# Reading a nanobody interface with lysine-specific demethylase 6A, mutation by mutation

The target is lysine-specific demethylase 6A from Obtectomera, possibly just one domain of the protein. The binder is a nanobody of 113 residues.

Target sequence: MDEKEELHLTSQELQVLSELDSRQFGFLKLRGSEHGRTRALILKAVKYLEGMLVQVKEEERACSPGDRRDICIDPKTYCKLGHFHLLLEDYAKAMSAYQKFYSLEPENWKDPLFLYGLGLCYYHYNAFDW

Starting nanobody: EVQLVESGGGVVQPGGSLRLSCVASRINVRFSIMAWYRQTPGNQRDWLATIAFFGGTKYADSVKGRFTVSRDNAKNTVYLQMNSLRPEDTALYYCRDEFLDYWGQGTLVTVSS

Predicted complex (target, then binder):
């Protein structure tokens, strides 16, 4: 599809997404058939967020250096994207999003759900060549 | 820190109008999924309207045609225009960033004769 996808998310679906974080890691796997709707919902959310962030980057590039807008996206957006990618078991993208979150705001190191999710990513990368 | 500050509530007569404002700091409402909710005593917060980055607005059936959500990106503000108000619309009104789960403190609307 050549256009930005319009993702139709209900208020109830947005509420579910707002509650998802690294703590649910593993539970989607343990109850796969029961969580298929949640997985699909997370995929929709990832498409939405990644499309939005592409647009932000395009607008930043279109600005003159003297007119460059300050970054207006809450760094927690990247933390949320990290959580979603983690729950989808896309550890490379989860790691990248979490690292961006940390780089944007010094106080982010204190977020326990960020630390747990990042730790799960490092565990995955270190688990590895037996 | 992200803050959402609602204003514009007050007392109006049935049939009247109000415009609520939600001024955001530390986020950009253009790139947010913003919503309005209301709450009556003893009840859960009810969703009313949403405005999203990729276009559209959505409304609960109870307010469709009477309420309009909009935003002014230059002022980083989301509005709820409320027309044809009824006593049942009396509530505490909140704005919310749906995705990041930030809430304002609320602004009270009272519709009474």
């Amino acid at each position: 599809m050549d256009e930005k996808e319009e993702l139709h998310l209900t208020s109830q679906e947005l509420q579910v997404l707002s509650e998802l974080d690294s703590r649910q890691f593993g539970f989607l796997k343990l109850r796969g058939s029961e969580h298929g709707r949640t997985r699909a919902l997370i995929l929709k959310a990832v498409k939405y967020l990644e499309g939005m962030l592409v647009q932000v980057k395009e607008e930043e590039r279109a600005c003159s250096p003297g007119d460059r807008r300050d970054i207006c996206i809450d760094p927690k957006t990247y933390c949320k994207l990290g959580h979603f990618h983690l729950l989808l078991e896309d550890y490379a993208k989860a790691m990248s999003a979490y690292q961006k979150f940390y780089s944007l705001e010094p106080e982010n190191w204190k977020d326990p759900l960020f630390l747990y999710g990042l730790g799960l990513c490092y565990y995955h990368y270190n688990a590895f060549d037996w | 820190e992200v803050q959402l500050v609602e204003s514009g509530g007050g007392v109006v007569q049935p049939g009247g109008s109000l415009r609520l404002s939600c001024v955001a700091s530390r986020i950009n409402v253009r790139f947010s999924i913003m919503a309005w909710y209301r709450q009556t005593p003893g009840n859960q917060r009810d969703w009313l309207a949403t405005i999203a980055f990729f276009g559209g607005t959505k409304y609960a059936d109870s307010v469709k045609g009477r309420f309009t959500v909009s935003r002014d990106n230059a002022k980083n503000t989301v509005y709820l225009q409320m027309n044809s108000l009824r006593p049942e619309d009396t509530a505490l009104y909140y704005c919310r960033d749906e995705f990041l789960d930030y809430w304002g403190q609320g602004t009270l609307v009272t519709v009474s004769s």

The site is mostly helical. Target residues L14, A45, Y48, L49, M52 and V56 offer a largely nonpolar surface, with loop residues H8, L9 and I71 to D74 and charged groups such as E59 and K80 also within the site. Numbering runs sequentially along each chain and follows no antibody scheme.

Every structure and every effect on binding described here comes from computation, and none has been measured. Each variant is compared with the parent sequence, meaning the best design up to that point.

## I to L at position 33 and K to N at position 58

What happens when the nanobody takes I to L at position 33 in CDR1, together with K to N at position 58 in CDR2? Predicted binding is improved, and this variant becomes the parent sequence.

L33 rests against target L14 and Y48, as the isoleucine does. K58 donates a hydrogen bond to the backbone of target L9, whereas the shorter N58 lies against H8. Elsewhere, binder F31 gains contact with target Q55 and E59, and F53 with G51, while binder R96 loses its hydrogen bonds to target Q15 and S18. Closer packing may outweigh the lost bonds, but neither mutation can be credited alone.

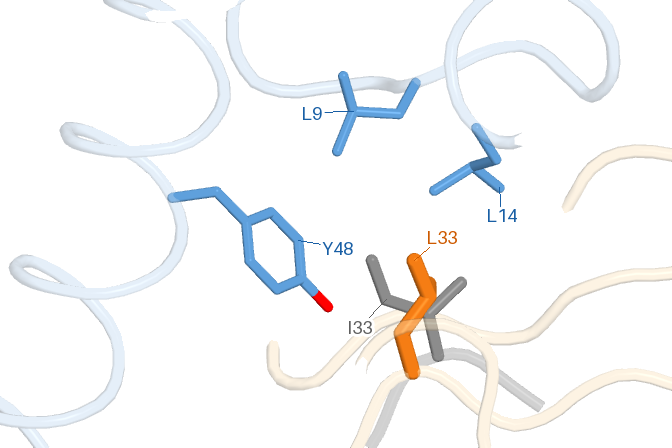
I to L at position 33, with the old side chain in gray, the new one in orange and target L9, L14 and Y48 in blue. Here and below, any dashes link polar atoms that lie close in one sampled model; the text counts only contacts that most of the models share.

## G to V at position 56

How does G to V at position 56 in CDR2 compare? Predicted binding is essentially unchanged, so the parent sequence keeps its glycine. Neither residue makes a lasting contact with the target, which suggests that the added nonpolar surface has nothing to bury itself against.

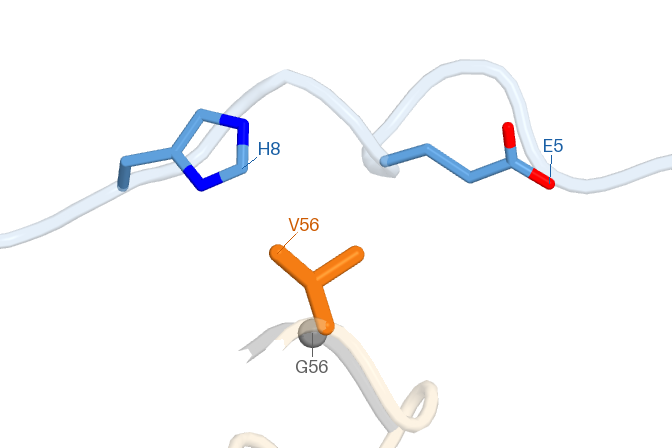
G to V at position 56, shown with target E5 and H8.

## L to I at position 100

What follows from L to I at position 100 in CDR3? The variant scores below the parent sequence and is set aside.

Both isomers lie against target D74 and K76, and the variant even adds a backbone hydrogen bond from binder A74 to target R69. These contacts do not explain the decline. Isoleucine branches closer to the backbone and may fit the loop less comfortably.

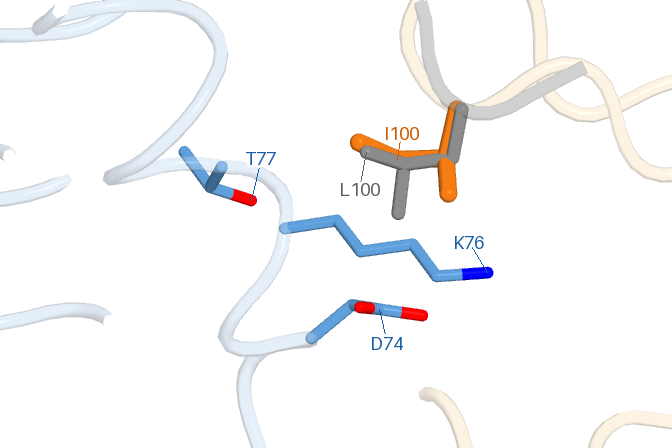
L to I at position 100, shown with target D74, K76 and T77.

## R to L at position 30 and G to S at position 56

Where does R to L at position 30 in CDR1 lead when paired with G to S at position 56? Predicted binding is much weaker, and the nanobody can no longer be placed reliably on the target. Both mutations are dropped.

In the parent sequence, R30 forms a salt bridge with target E59, which leucine cannot do. Position 56 has no lasting contact and tolerates valine, so the arginine's removal is the likelier cause, though it is not tested alone.

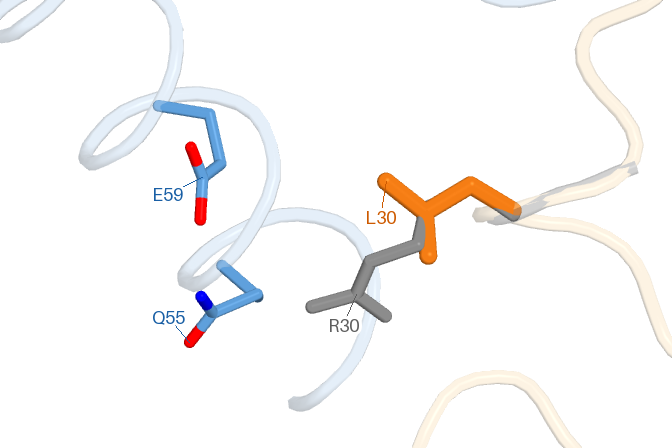
R to L at position 30, shown with target Q55 and E59.

## L to P at position 33

What does L to P at position 33 do? It sharply reduces predicted binding and leaves no trustworthy model of the complex, so leucine stays.

L33 covers target L14 and Y48. Proline has less reach, lacks a backbone NH and restricts the chain's geometry. It may therefore spoil both this nonpolar contact and the shape of the end of CDR1.

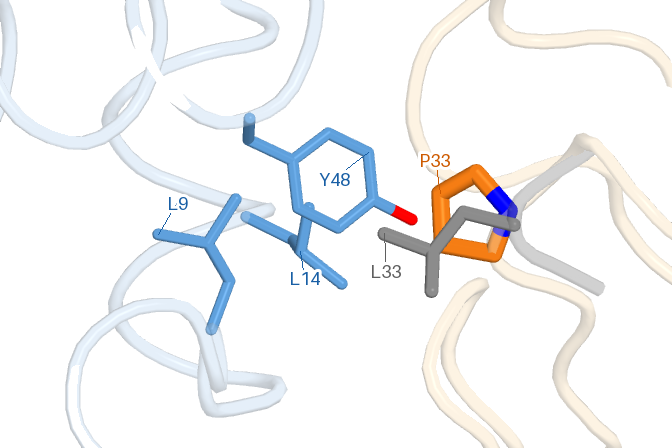
L to P at position 33, shown with target L9, L14 and Y48.

## R to S at position 30 and Y to K at position 102

How does the nanobody fare with R to S at position 30 and Y to K at position 102 in CDR3? It underperforms badly in silico, with its placement uncertain, and the parent sequence stands.

Two interactions are at stake: the salt bridge from R30 to target E59, and the hydrogen bond and packing between Y102 and target D74. Lysine could in principle pair with that aspartate, but it does not rescue this variant. Either mutation could be responsible.

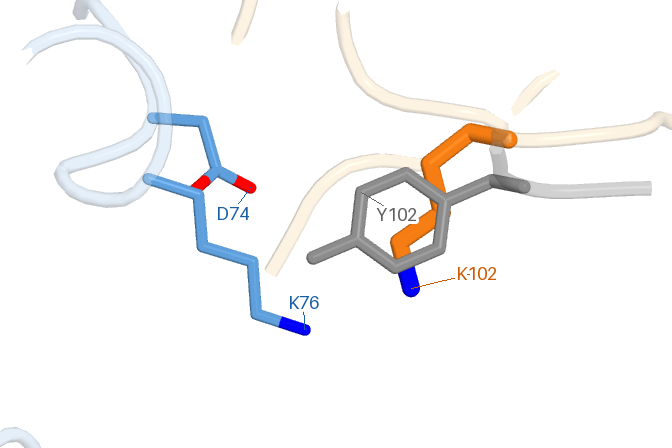
Y to K at position 102, shown with target D74 and K76.

## F to Y at position 53

What is the effect of F to Y at position 53 in CDR2? Predicted binding is stronger, and the tyrosine is carried forward.

Both residues make a backbone hydrogen bond to target Y48 and lie across Y48, G51, M52 and Q55. With the same partners before and after, the contacts give no clear reason for the gain. The hydroxyl may suit the partly polar edge of this patch while the ring preserves the packing.

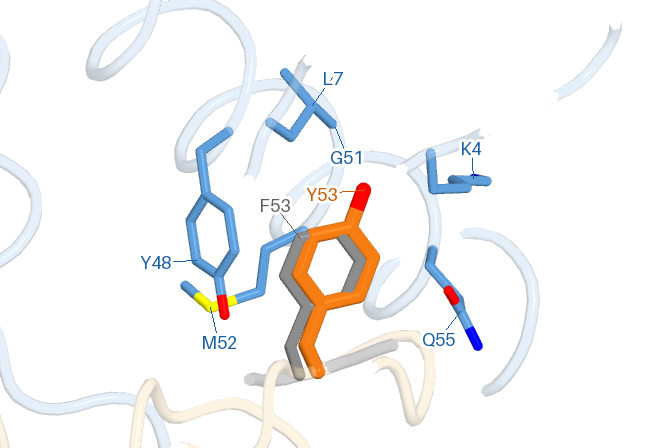
F to Y at position 53, shown with target K4, L7, Y48, G51, M52 and Q55.

## A to L at position 52

And what of the neighbouring mutation, A to L at position 52? Predicted binding is reduced, so alanine remains.

A52 touches target Y48. Leucine keeps that contact and reaches H8, while binder F99 picks up target F84. More contacts thus need not mean a better fit. The larger side chain may crowd the space beside Y48, although the contacts themselves do not show this.

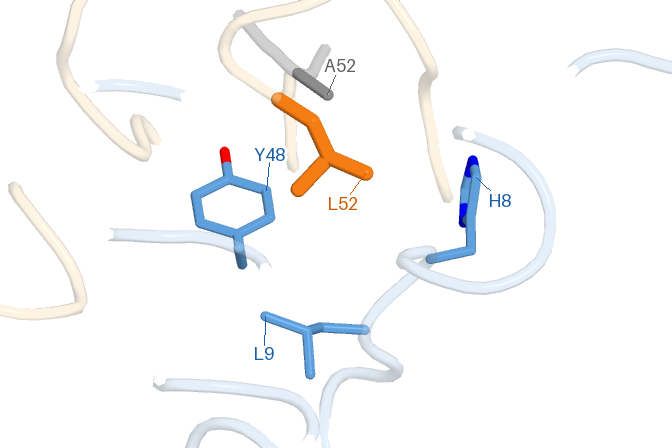
A to L at position 52, shown with target H8, L9 and Y48.

## Y to H at position 53

What comes of Y to H at position 53? The variant scores far below the parent sequence and is not kept.

Histidine retains the backbone hydrogen bond to target Y48 and adds a second bond to that residue. It still touches Y48 and M52, but gives up G51 and Q55. Binder F31 also loses target I73, while F99 gains L14. The smaller, more polar ring seems to cover too little of the helix for an extra hydrogen bond to compensate.

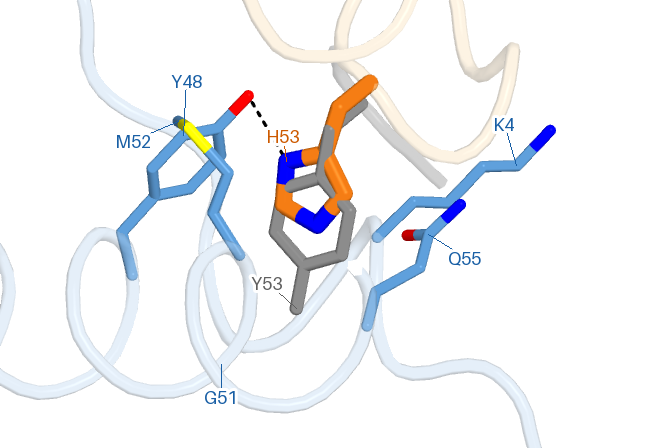
Y to H at position 53, shown with target K4, Y48, G51, M52 and Q55.

## F to A at position 99

How does the design respond to F to A at position 99 in CDR3? Predicted binding is greatly reduced, and no dependable binding mode emerges. The phenylalanine stays.

F99 sits among target L9, A45, Y48 and L49, a hydrophobic pocket well suited to an aromatic ring. A methyl group would leave most of that space empty. Because this mutation is made alone, it is good evidence that F99 anchors the modelled interface.

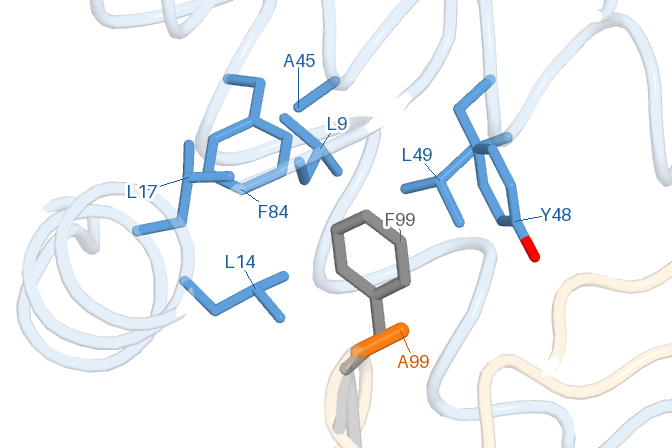
F to A at position 99, shown with target L9, L14, L17, A45, Y48, L49 and F84.

## F to Y at position 99 and L to N at position 100

What about F to Y at position 99 combined with L to N at position 100? This pair underperforms the parent sequence in silico, and neither mutation is retained.

Y99 keeps the pocket contacts and adds target L14. N100 stays against target D74 and K76 and forms hydrogen bonds with K76 and T77. Binder N28 gains target I71, while N58 loses a hydrogen bond to H8. Burying polar groups means stripping away their water, and the new bonds may not repay that cost. The two mutations' shares cannot be separated.

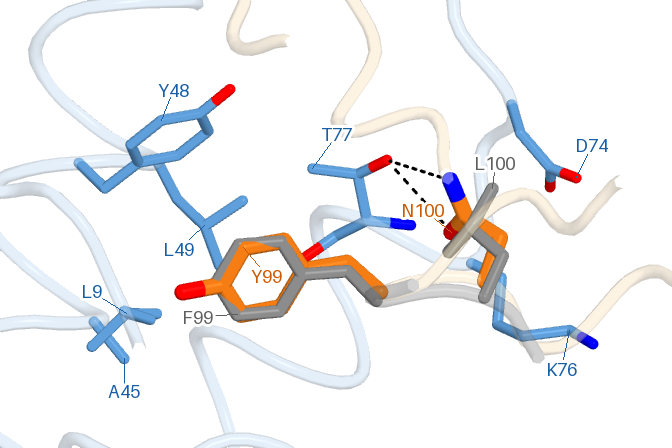
F to Y at position 99 and L to N at position 100, shown with target L9, A45, Y48, L49, D74, K76 and T77.

## Y to I at position 53 and E to M at position 98

Where do Y to I at position 53 and E to M at position 98 in CDR3 leave the design? Predicted binding is far weaker, and the parent sequence is retained.

M98 touches target L14 just as the glutamate does. I53, however, touches only Y48, losing the backbone hydrogen bond along with G51, M52 and Q55. Binder F54 also comes away from target K4 and Y48. These losses point to the missing ring at position 53, although the methionine may contribute.

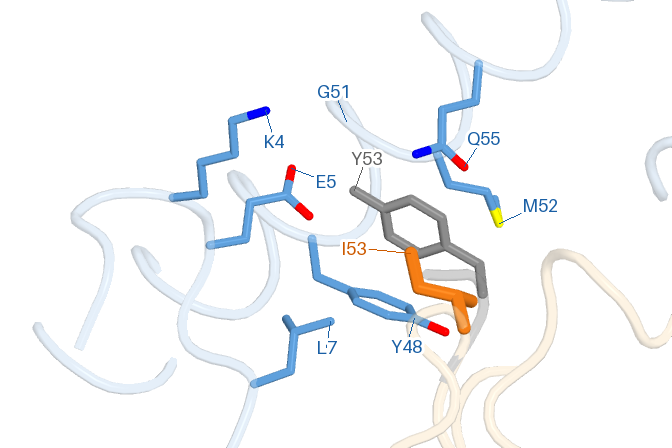
Y to I at position 53, shown with target K4, E5, L7, Y48, G51, M52 and Q55.

## Y to W at position 53

How does Y to W at position 53 measure up? Predicted binding is about the same, and tyrosine remains in the parent sequence.

Tryptophan preserves the backbone hydrogen bond and the coverage of target Y48, G51, M52 and Q55, and adds a bond to the backbone of Y48. As with histidine, an extra bond brings no net benefit. What seems to count is a ring broad enough to span the patch.

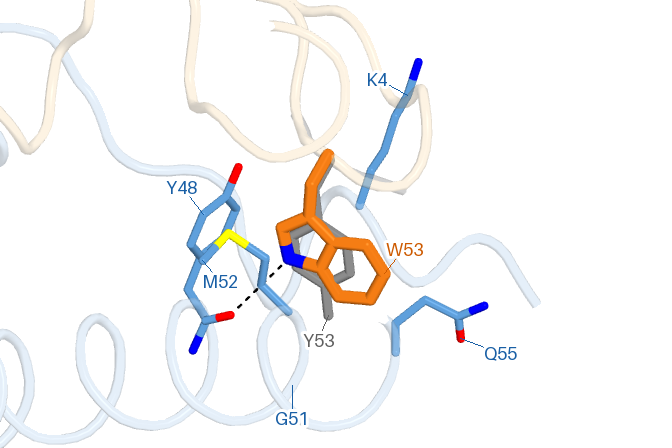
Y to W at position 53, shown with target K4, Y48, G51, M52 and Q55.

## R to N at position 26 and S to R at position 32

What results from two CDR1 mutations, R to N at position 26 and S to R at position 32? The variant falls far below the parent sequence in predicted binding and is discarded.

R26 only grazes target C72, and N26 has no lasting partner. S32 brushes target Y48 and M52, while R32 brushes Y48, D74 and T77 without forming a salt bridge. Binder F31 loses target I73. Such light contacts hardly explain so large a drop, though a disturbed CDR1 loop might.

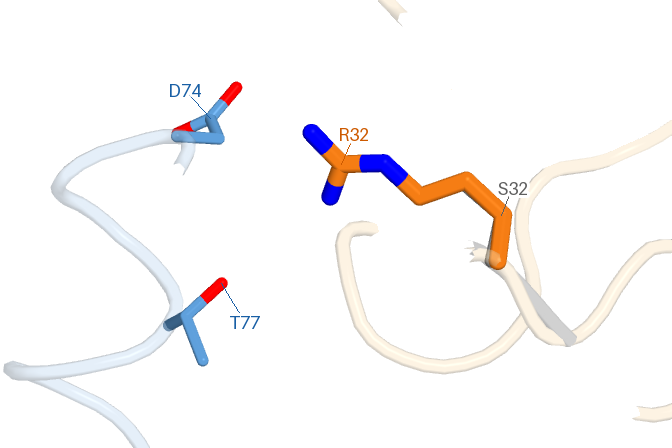
S to R at position 32, shown with target D74 and T77.

## F to K at position 31 and Y to D at position 53

What happens with F to K at position 31 in CDR1 and Y to D at position 53? Predicted binding is severely reduced, and the complex cannot be modelled with confidence. Neither mutation goes forward.

F31 contacts target M52, Q55, V56, E59, I71 and I73, and Y53 covers the adjoining stretch of helix. Replacing both rings with charged groups probably removes much of the nonpolar packing while making the surface costly to bury. Their individual effects are unresolved.

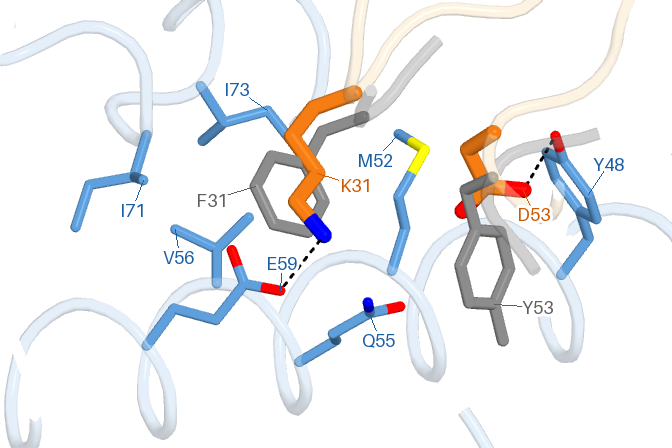
F to K at position 31 and Y to D at position 53, shown with target Y48, M52, Q55, V56, E59, I71 and I73.

## D to E at position 101

What does D to E at position 101 in CDR3 change? The variant outperforms the parent sequence in silico and takes its place.

In the parent sequence, D101 has no persistent target contact. Glutamate carries the same charge one methylene farther out, where it touches target S18 and forms a salt bridge with K80. That reach plausibly explains the gain, even though binder Y102 loses some packing against target D74.

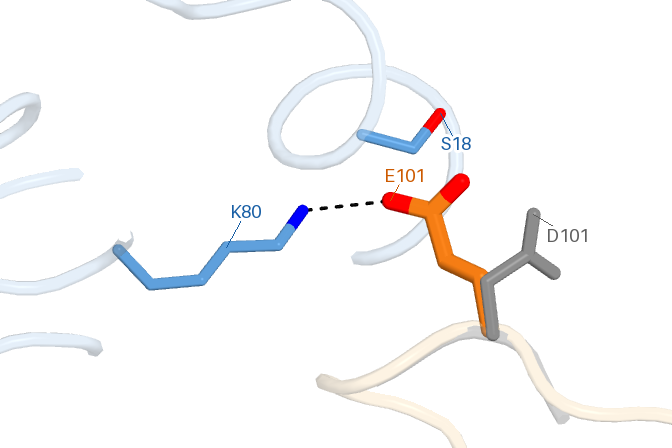
D to E at position 101, shown with target S18 and K80.

## F to M at position 31

How does F to M at position 31 turn out? Predicted binding is much weaker, so phenylalanine is kept.

Methionine still meets target M52, Q55 and V56, but loses E59, I71 and I73. A new hydrogen bond from binder N28 to the backbone of target C72 does not make up the difference. Hydrophobicity alone appears insufficient here, since the broad ring bridges the helix and the loop as the slender chain does not.

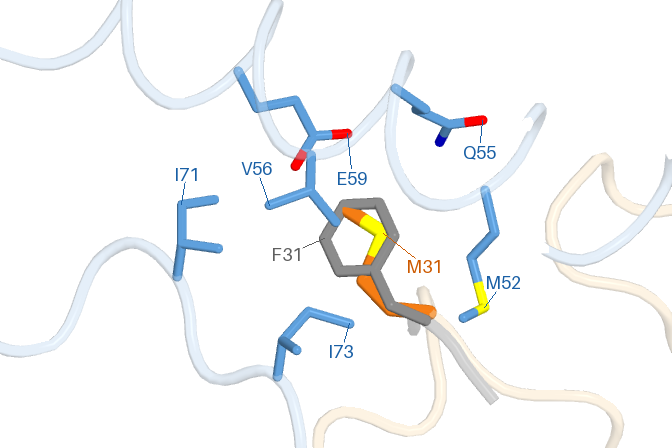
F to M at position 31, shown with target M52, Q55, V56, E59, I71 and I73.

## N to T at position 28 and S to Q at position 32

What do N to T at position 28 and S to Q at position 32 do to CDR1? Predicted binding is improved, and both mutations are adopted.

N28 only skims target I71 and C72, whereas T28 makes two hydrogen bonds to the backbone of C72, one of them from its own backbone. Position 32 trades faint contacts with target Y48 and M52 for a faint one with I73. Fastening CDR1 to the target loop is a plausible source of the gain, but neither mutation is tested separately.

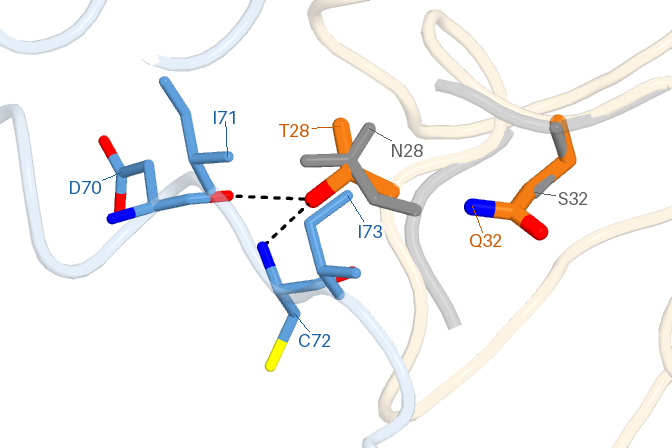
N to T at position 28 and S to Q at position 32, shown with target D70, I71, C72 and I73.

## The resulting nanobody

That last variant is the best overall. Its predicted binding is far stronger than that of the starting nanobody, and its interface is modelled with confidence. It differs from the start at T28, Q32, L33, Y53, N58 and E101.

Final sequence: EVQLVESGGGVVQPGGSLRLSCVASRITVRFQLMAWYRQTPGNQRDWLATIAYFGGTNYADSVKGRFTVSRDNAKNTVYLQMNSLRPEDTALYYCRDEFLEYWGQGTLVTVSS

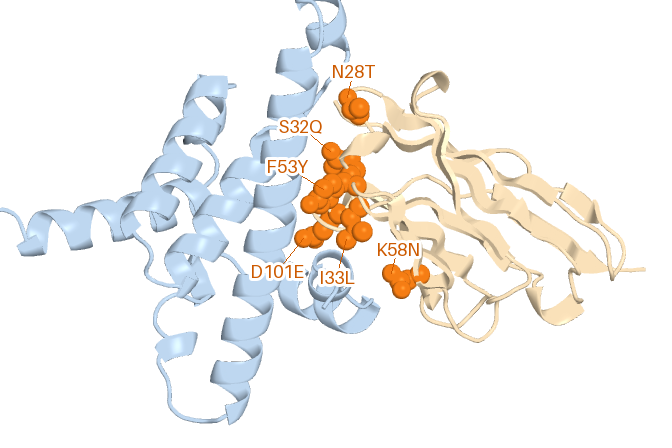
The whole final complex, with the target in pale blue, the nanobody in pale orange and the side chains that differ from the start as orange spheres.

## What this target wants from a binder

The predictions favor three aromatic anchors on the binder. Phenylalanine at position 31 bridges target M52 and V56 to I71 and I73. Tyrosine or tryptophan at position 53 covers the helix from target Y48 to Q55. Phenylalanine at position 99 fills the pocket formed by target L9, L14, A45, Y48 and L49. Around these, the favored designs keep leucine at positions 33 and 100 and a small alanine at position 52.

At the margins, the predictions favor polar groups that reach a specific partner. Binder E101 pairs with target K80, the best isolated example. Binder R30 pairs with target E59, T28 with the backbone of C72, N58 with H8 and Y102 with D74, though these four positions change only alongside others.

The predictions argue against shrinking the aromatic anchors or replacing them with charged residues, and against proline at position 33, leucine at position 52 and isoleucine at position 100. On this modelled surface, added hydrogen bonds or contacts appear to help only when the close fit of the nonpolar core is preserved.